# A nanobody against an SCP2 sterol-binding domain

The nanobody covered a largely hydrophobic, mostly helical face of an SCP2 sterol-binding domain-containing protein from a Deltaproteobacteria bacterium. Every structure and effect described here came from structure prediction, and no binding was measured.

Target: MVTTFQPTTASAAVEGLPQVFDPAAAAGVEAVILFDLSGREPGQWTVVLHDGTCRVMHGRTMEPTVTLVMDSDVWLAIARGEKSGRDAFMNGEYQVNGDLMFMMRFGKIFPVS

Starting nanobody: QVQLVESGGGSVQAGGSLRLSCAASGNTLSDYDFGWFRQAPGKEREGVAALFNPGSNSYYADSVKGRFTVSLDNAKNTVYLQMNSLKPEDTALYYCAAWGGSGLALMGSPDDEIYWGQGTQVTVSA

Predicted structure:
């Protein structure tokens, strides 16, 4: 039930998303997620959801359907369960551009505490 | 439980304006985020605008940025969508939605129920 997803770097947190990906929750979902991180670990990663699979690529490799913009420390804290992602969004600590319908499903597709 | 009732739809010529209203009722409404979605015939439902609870951030689809504004009147528990400079491409059935807690939580969101209104039609003629 509870996953032990405890990345130690922001890059590992993005690259580890396939480990916590739930294919059943992603049934019928097609998405290209751009992680646009700043701060201590700046960079871009492209996460592709296609036909029940999840792949992660370094850089902006495709046109995103949704873009997440945040400080890498914010992303790492959220991924480790040390910061509430909703609270972070409400406080302006990250931005979402693009497919809102997909973003409402994000937590079910990647179900870590 | 949350109930949502939209109003304010109608027909307007291109360049015109409409204001949609979404009256919300239910317990603990202050814990909900609200959004407007639309669906044109033959197309998938898409997000238009959303307003996230106090301290708040907002979302606008690129196609409506600068033309549409979402707002909340807490005293009336009513979410508004002001639509200016309307285009024929804005023609759609517009839905109000509400969702709790973890809608944009990233990682570990619990199961949330999305509450939908019945929709209000907006038709923009050339």
């Amino acid at each position: 039930m509870v996953t032990t997803f405890q990345p130690t770097t922001a890059s590992a947190a993005v690259e580890g998303l396939p480990q916590v990906f739930d294919p059943a929750a992603a049934a019928g979902v097609e998405a290209v997620i751009l992680f646009d991180l700043s701060g201590r670990e700046p960079g871009q990663w492209t996460v592709v959801l296609h036909d029940g699979t999840c792949r992660v690529m370094h850089g902006r490799t495709m046109e995103p359907t949704v873009t997440l913009v945040m400080d890498s420390d914010v992303w790492l804290a959220i991924a480790r369960g040390e910061k509430s992602g909703r609270d972070a969004f409400m406080n302006g600590e990250y931005q979402v551009n693009g497919d809102l319908m997909f973003m409402m499903r994000f937590g079910k597709i990647f179900p870590v505490s | 439980q949350v109930q949502l009732v939209e109003s304010g739809g109608g027909s307007v010529q291109a360049g015109g304006s409409l204001r949609l209203s979404c009256a919300a009722s239910g317990n603990t409404l202050s814990d909900y985020d609200f959004g407007w979605f639309r669906q044109a015939p033959g197309k998938e439902r898409e997000g238009v605008a959303a307003l996230f609870n106090p301290g708040s951030n907002s979302y606008y689809a690129d196609s409506v940025k600068g033309r549409f504004t979402v707002s909340l009147d807490n005293a009336k528990n009513t979410v508004y969508l002001q639509m200016n400079s309307l285009k024929p491409e804005d023609t759609a059935l517009y839905y109000c939605a509400a969702w709790g807690g973890s809608g944009l939580a990233l990682m570990g969101s619990p199961d949330d129920e999305i509450y939908w209104g019945q929709g209000t039609q907006v038709t923009v003629s050339a």

Numbering is sequential along each chain, not by an antibody scheme. Initially, the binder's CDR3 laid Leu106 and Met107 against nonpolar target residues including Trp75, Ile78 and Phe106. Its framework covered the target's Leu100, Met101 and Met104, CDR2 met Phe89 and Met90, and its CDR1 Asp33 formed a salt bridge with the target's Arg86.

## S102D/D111E

In CDR3, Ser102 grazed the target's Arg86, and Asp111 had no stable partner. S102D/D111E was expected to leave binding about as it was. Asp102 and Glu111 only brushed the target's Arg86 and Lys108, forming no salt bridges, and neither was kept.

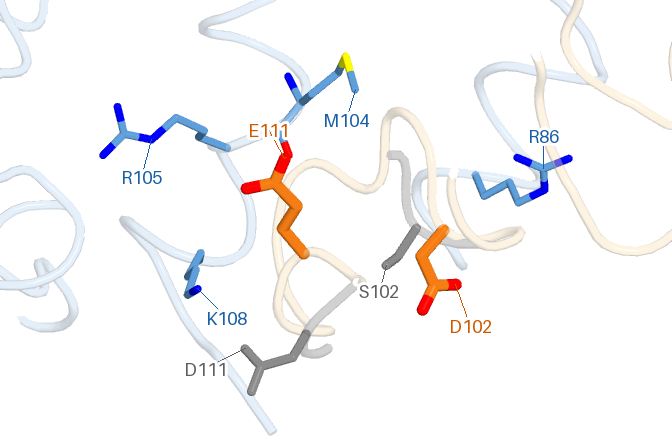
S102D/D111E near the target's Arg86 and Lys108, with old side chains gray, new ones orange and target residues blue. The close-ups each come from a single predicted structure, whose polar contacts are dashed; the description keeps to bonds found in a majority of the models.

## I114L

Ile114 of CDR3 rested on the target's Met104. The I114L mutant was predicted to be neither stronger nor weaker than the starting design. Leucine made less contact with Met104, apparently at little cost, and isoleucine stayed.

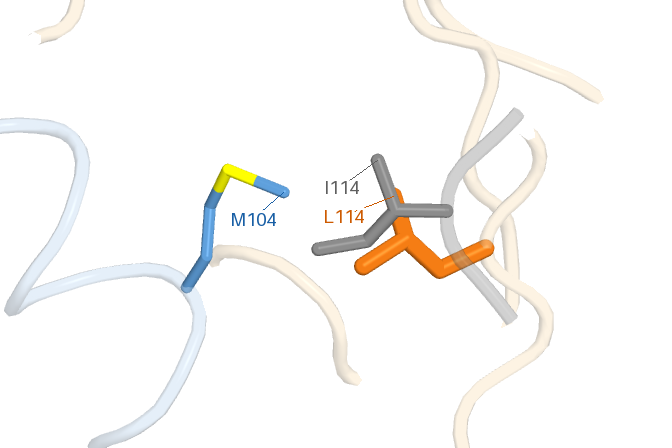
I114L beside the target's Met104.

## N57R

Asn57 of CDR2 lightly touched the target's Phe89 and Met90. With N57R, the binder was modelled to hold the target better, and became the best design so far. Arginine lay against both residues and hydrogen-bonded to the Phe89 backbone, probably benefiting from its long nonpolar stem and polar tip.

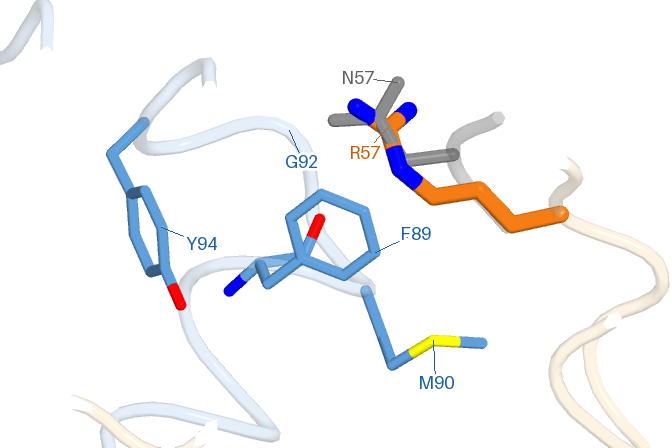
N57R with the target's Phe89, Met90 and Tyr94.

## G101D

The backbone of CDR3's Gly101 hydrogen-bonded to the target's Arg86. G101D was expected to make little difference to binding. Aspartate traded that bond for contact with Arg86, without a salt bridge, and was not retained.

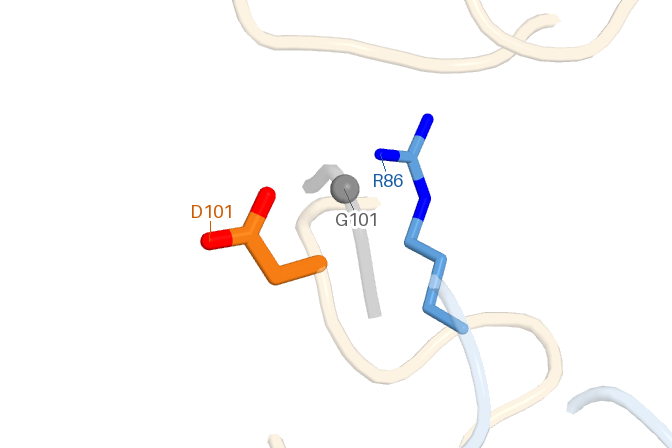
G101D beside the target's Arg86.

## G103R/G108L

In CDR3, Gly103 skimmed the target's Met103 and Met104, and Gly108 its Gly107, Lys108, Phe110 and Val112. The G103R/G108L mutant was predicted to be a far weaker binder than the best design so far. It could not be placed reliably on the target, so contacts offered no explanation, though bulk at either glycine may have crowded the loop.

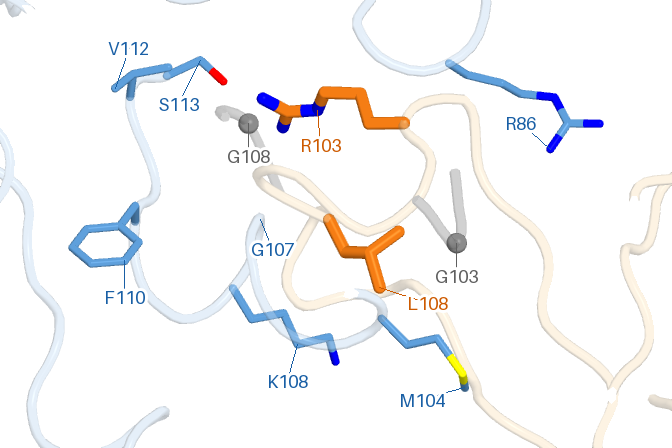
G103R/G108L laid onto the earlier design's pose, near the target's Met104, Gly107 and Phe110.

## L104F/S109D

CDR3's Leu104 contacted the target's Phe89 and Met103, with a backbone hydrogen bond to Tyr94; Ser109 grazed the target's Gly107. The binder bearing L104F/S109D was computed to stick better, and both mutations were carried forward. Phe104 kept those contacts and added the target's Val96 and Leu100, while Asp109 found no lasting partner. Fuller hydrophobic coverage was a plausible cause, but neither mutation was tested alone.

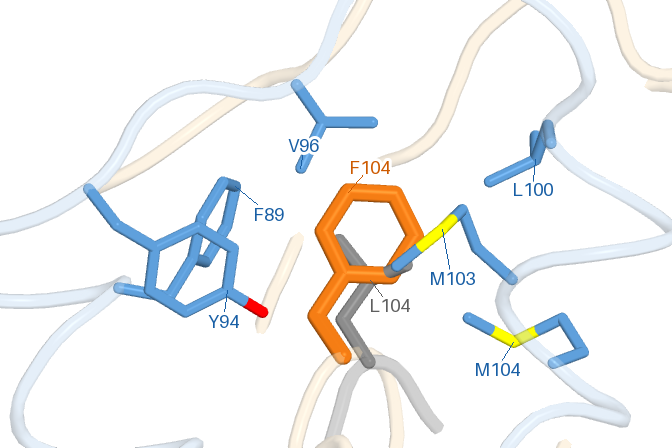
L104F among the target's Phe89, Val96, Leu100 and Met103.

## N53T/G108S

Asn53 of CDR2 brushed the target's Arg86 and Met90, and the binder's Gly108 brushed Gly107. N53T/G108S was expected to weaken binding. Thr53 made a backbone hydrogen bond to Arg86 and Ser108 remained marginal, but the binder's Met107 lost the target's Phe110. Either mutation could have been responsible.

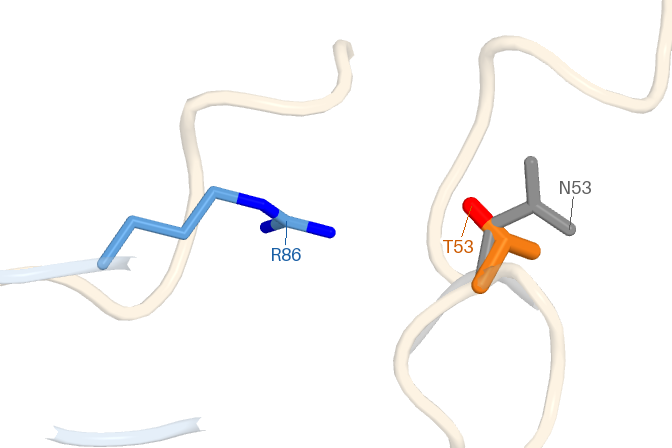
N53T beside the target's Arg86.

## G101F

The binder's Gly101 still had its backbone bond to the target's Arg86. The G101F mutant was predicted to be the stronger binder and became the best design so far. The ring lay against Arg86, and the binder's Ser102 and Gly108 gained backbone bonds to the target's Gly107, although Met107 lost some contacts. Better seating of the loop may have mattered more than the ring itself.

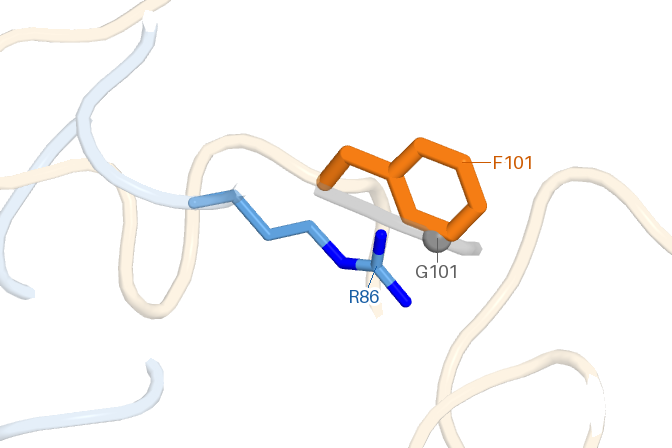
G101F beside the target's Arg86.

## G100T/M107F/G108L

In CDR3, Gly100 had no regular contact, Met107 touched the target's Phe5, Trp75 and Ala79, and Gly108 bonded backbone to backbone with its Gly107, Phe110 and Val112. With G100T/M107F/G108L, the binder was modelled to stick far worse than the best design so far. Thr100 engaged nothing steadily, Phe107 only grazed the target's Phe106 and Gly107, and Leu108 lost the backbone bonds and met Met104. The loop seemed displaced, with no single mutation isolated as the cause.

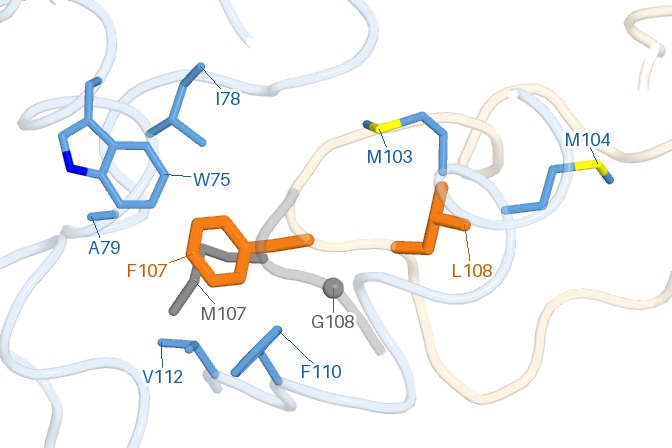
M107F/G108L with the target's Trp75, Ile78, Met104 and Phe110.

## S56V/F101P/M107F

CDR2's Ser56 grazed the target's Met90, Phe101 rested on its Arg86, and Met107 touched its Phe5, Trp75 and Ala79. S56V/F101P/M107F was expected to improve binding, and all three mutations were carried forward. Val56 and Pro101 made little or no contact. Phe107 kept methionine's partners and added the target's Leu17, Val20, Ile78, Phe110 and Val112. The ring probably filled this pocket better, with Gly108 present this time, though its share of the gain was not isolated.

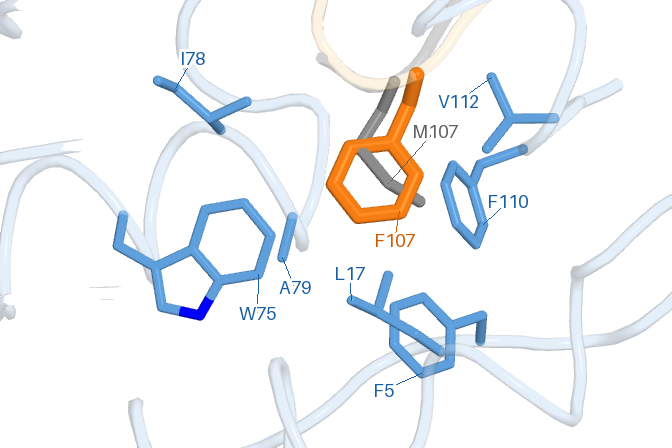
M107F among the target's Phe5, Leu17, Trp75, Ile78 and Phe110.

## G108L

The binder's Gly108 hydrogen-bonded to the backbone of the target's Gly107, Phe110 and Val112. The G108L mutant was predicted to be much weaker than the best design so far. Leucine lost those bonds, and the binder's Ser102 lost its own to Gly107. Such close backbone approach probably left no room for a side chain, consistent with the earlier mutants at this position.

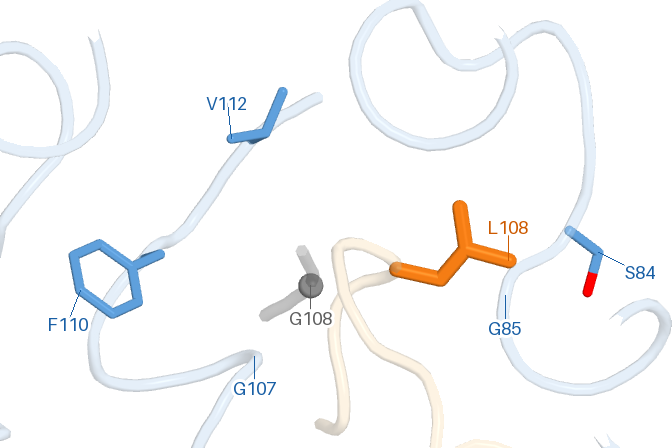
G108L near the target's Gly107, Phe110 and Val112.

## P110A

CDR3's Pro110 lay against the target's Pro111 and made a backbone bond to Lys108. The binder bearing P110A was computed to hold on far less well. Alanine contacted Lys108 but lost the bond and Pro111, and the binder's Ser102 lost its bond to the target's Gly107. Proline's rigid ring likely helped shape the loop.

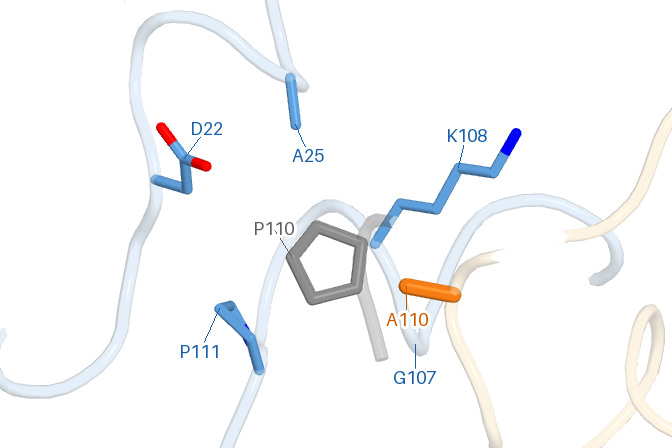
P110A near the target's Lys108 and Pro111.

## G103S

The binder's Gly103 shared a backbone hydrogen bond with the target's Gly107. G103S was expected to weaken binding. Serine only skimmed the target's Met103 and Met104, and both it and neighbouring Ser102 lost their bonds to Gly107. Even a small side chain apparently disturbed this turn.

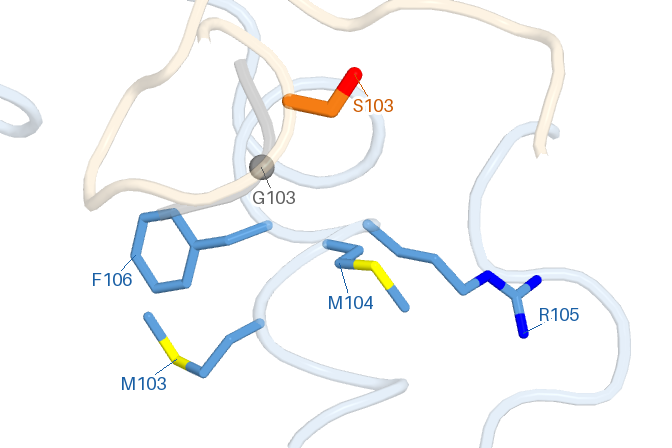
G103S beside the target's Met103 and Met104.

## N53G/G108L

The binder's Asn53 now made a backbone bond to the target's Arg86, and Gly108 bonded to its Gly107, Phe110 and Val112. The N53G/G108L mutant was predicted to be by far the weaker binder. Both positions lost those bonds and kept only glancing contact. G108L had been costly alone, so the share of N53G was unclear.

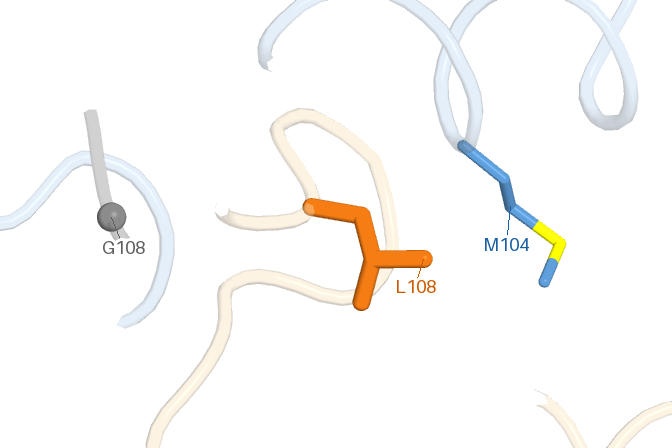
G108L near the target's Met104, with the old binder laid onto the new pose.

## F104G/P110A

The binder's Phe104 covered the target's Phe89, Val96, Leu100 and Met103 and bonded to Tyr94, while Pro110 met its Lys108 and Pro111. With F104G/P110A, the binder was modelled to stick far worse. The pose shifted: Gly104 merely grazed the target's Ile78, Ala110 kept the Lys108 bond, and Phe107 picked up Phe89 and Met103. Removing the ring probably cost an anchor, but P110A alone had already been damaging.

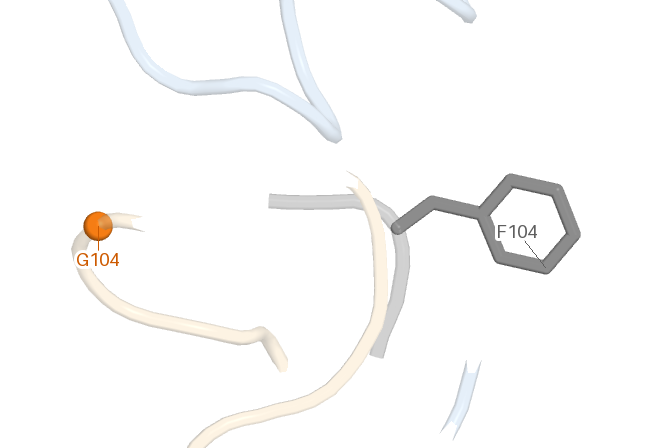
F104G, with the old binder laid onto the new pose and no target residue close enough to draw.

## N53G/S102D/P110A

The binder's Asn53, Ser102 and Pro110 made backbone bonds to the target's Arg86, Gly107 and Lys108, respectively. N53G/S102D/P110A was expected to weaken binding greatly. Gly53 and Asp102 lost their bonds, while Ala110 held Lys108 but not Pro111. S102D had been tolerated in an earlier background, and P110A could have explained the decline by itself.

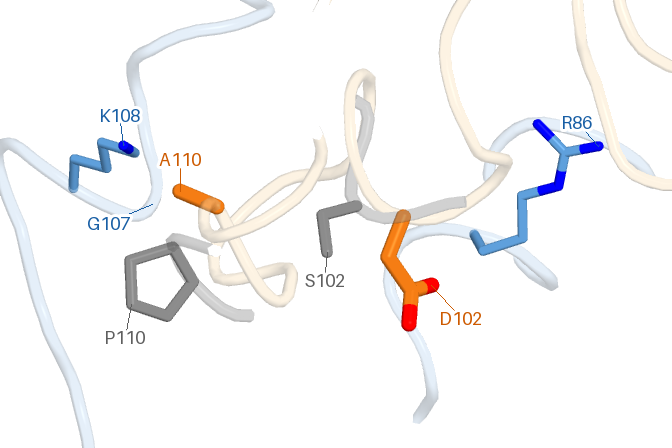
S102D/P110A near the target's Arg86, Gly107 and Lys108, with the old binder laid onto the new pose.

## N53G

The binder's Asn53 bonded through backbone to the target's Arg86. The N53G mutant was predicted to be far weaker than the best design so far. Glycine lost that bond, and the binder's Arg45 and Ala50 lost the target's Met101 and Leu100. Added flexibility may have unsettled CDR2, though the bond alone seemed insufficient, since the weaker N53T/G108S mutant had it.

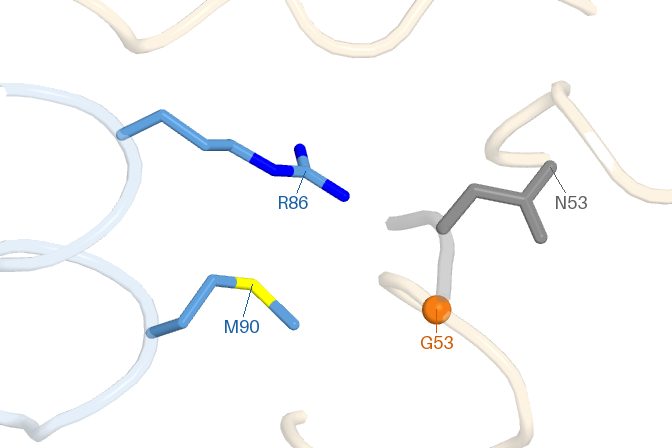
N53G near the target's Arg86 and Met90.

## The resulting design and what the target wants

The best design overall carried S56V/N57R/F101P/L104F/M107F/S109D. It was predicted to bind far better than the starting nanobody, with a confidently modelled interface.

Final nanobody: QVQLVESGGGSVQAGGSLRLSCAASGNTLSDYDFGWFRQAPGKEREGVAALFNPGVRSYYADSVKGRFTVSLDNAKNTVYLQMNSLKPEDTALYYCAAWGPSGFALFGDPDDEIYWGQGTQVTVSA

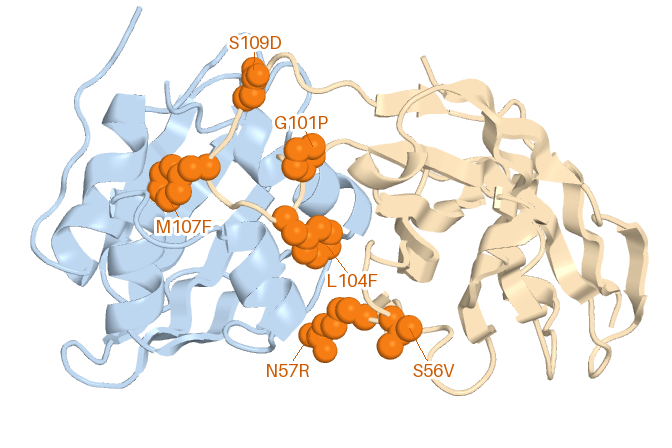
The final complex, with the target pale blue, the binder pale orange and side chains that differ from the start as orange spheres.

The predictions favored large hydrophobic side chains in CDR3: Phe104 over the target's Phe89, Val96, Leu100 and Met103, and Phe107 in the pocket around Trp75, Ile78 and Phe110, with Leu106 alongside. Both phenylalanines arrived with other mutations, so their individual value remained an inference. In CDR2, the long Arg57 was favored against the target's Phe89 and Met90. The binder's Asp33 salt bridge to Arg86, and Phe37 and Trp116 over the target's Met101 and Met104, were also present in the final design but were never varied.

The predictions also favored keeping the binder's Gly103, Gly108 and Pro110, which appeared to hold CDR3 against the target's backbone from Gly107 to Val112, and keeping Asn53 in CDR2. They argued against adding side chains at those glycines, replacing Pro110 with alanine, or stripping position 53 to glycine. Binder positions 101 and 114 were more tolerant, and acidic mutations near the target's Arg86 and Lys108 brought no clear predicted gain.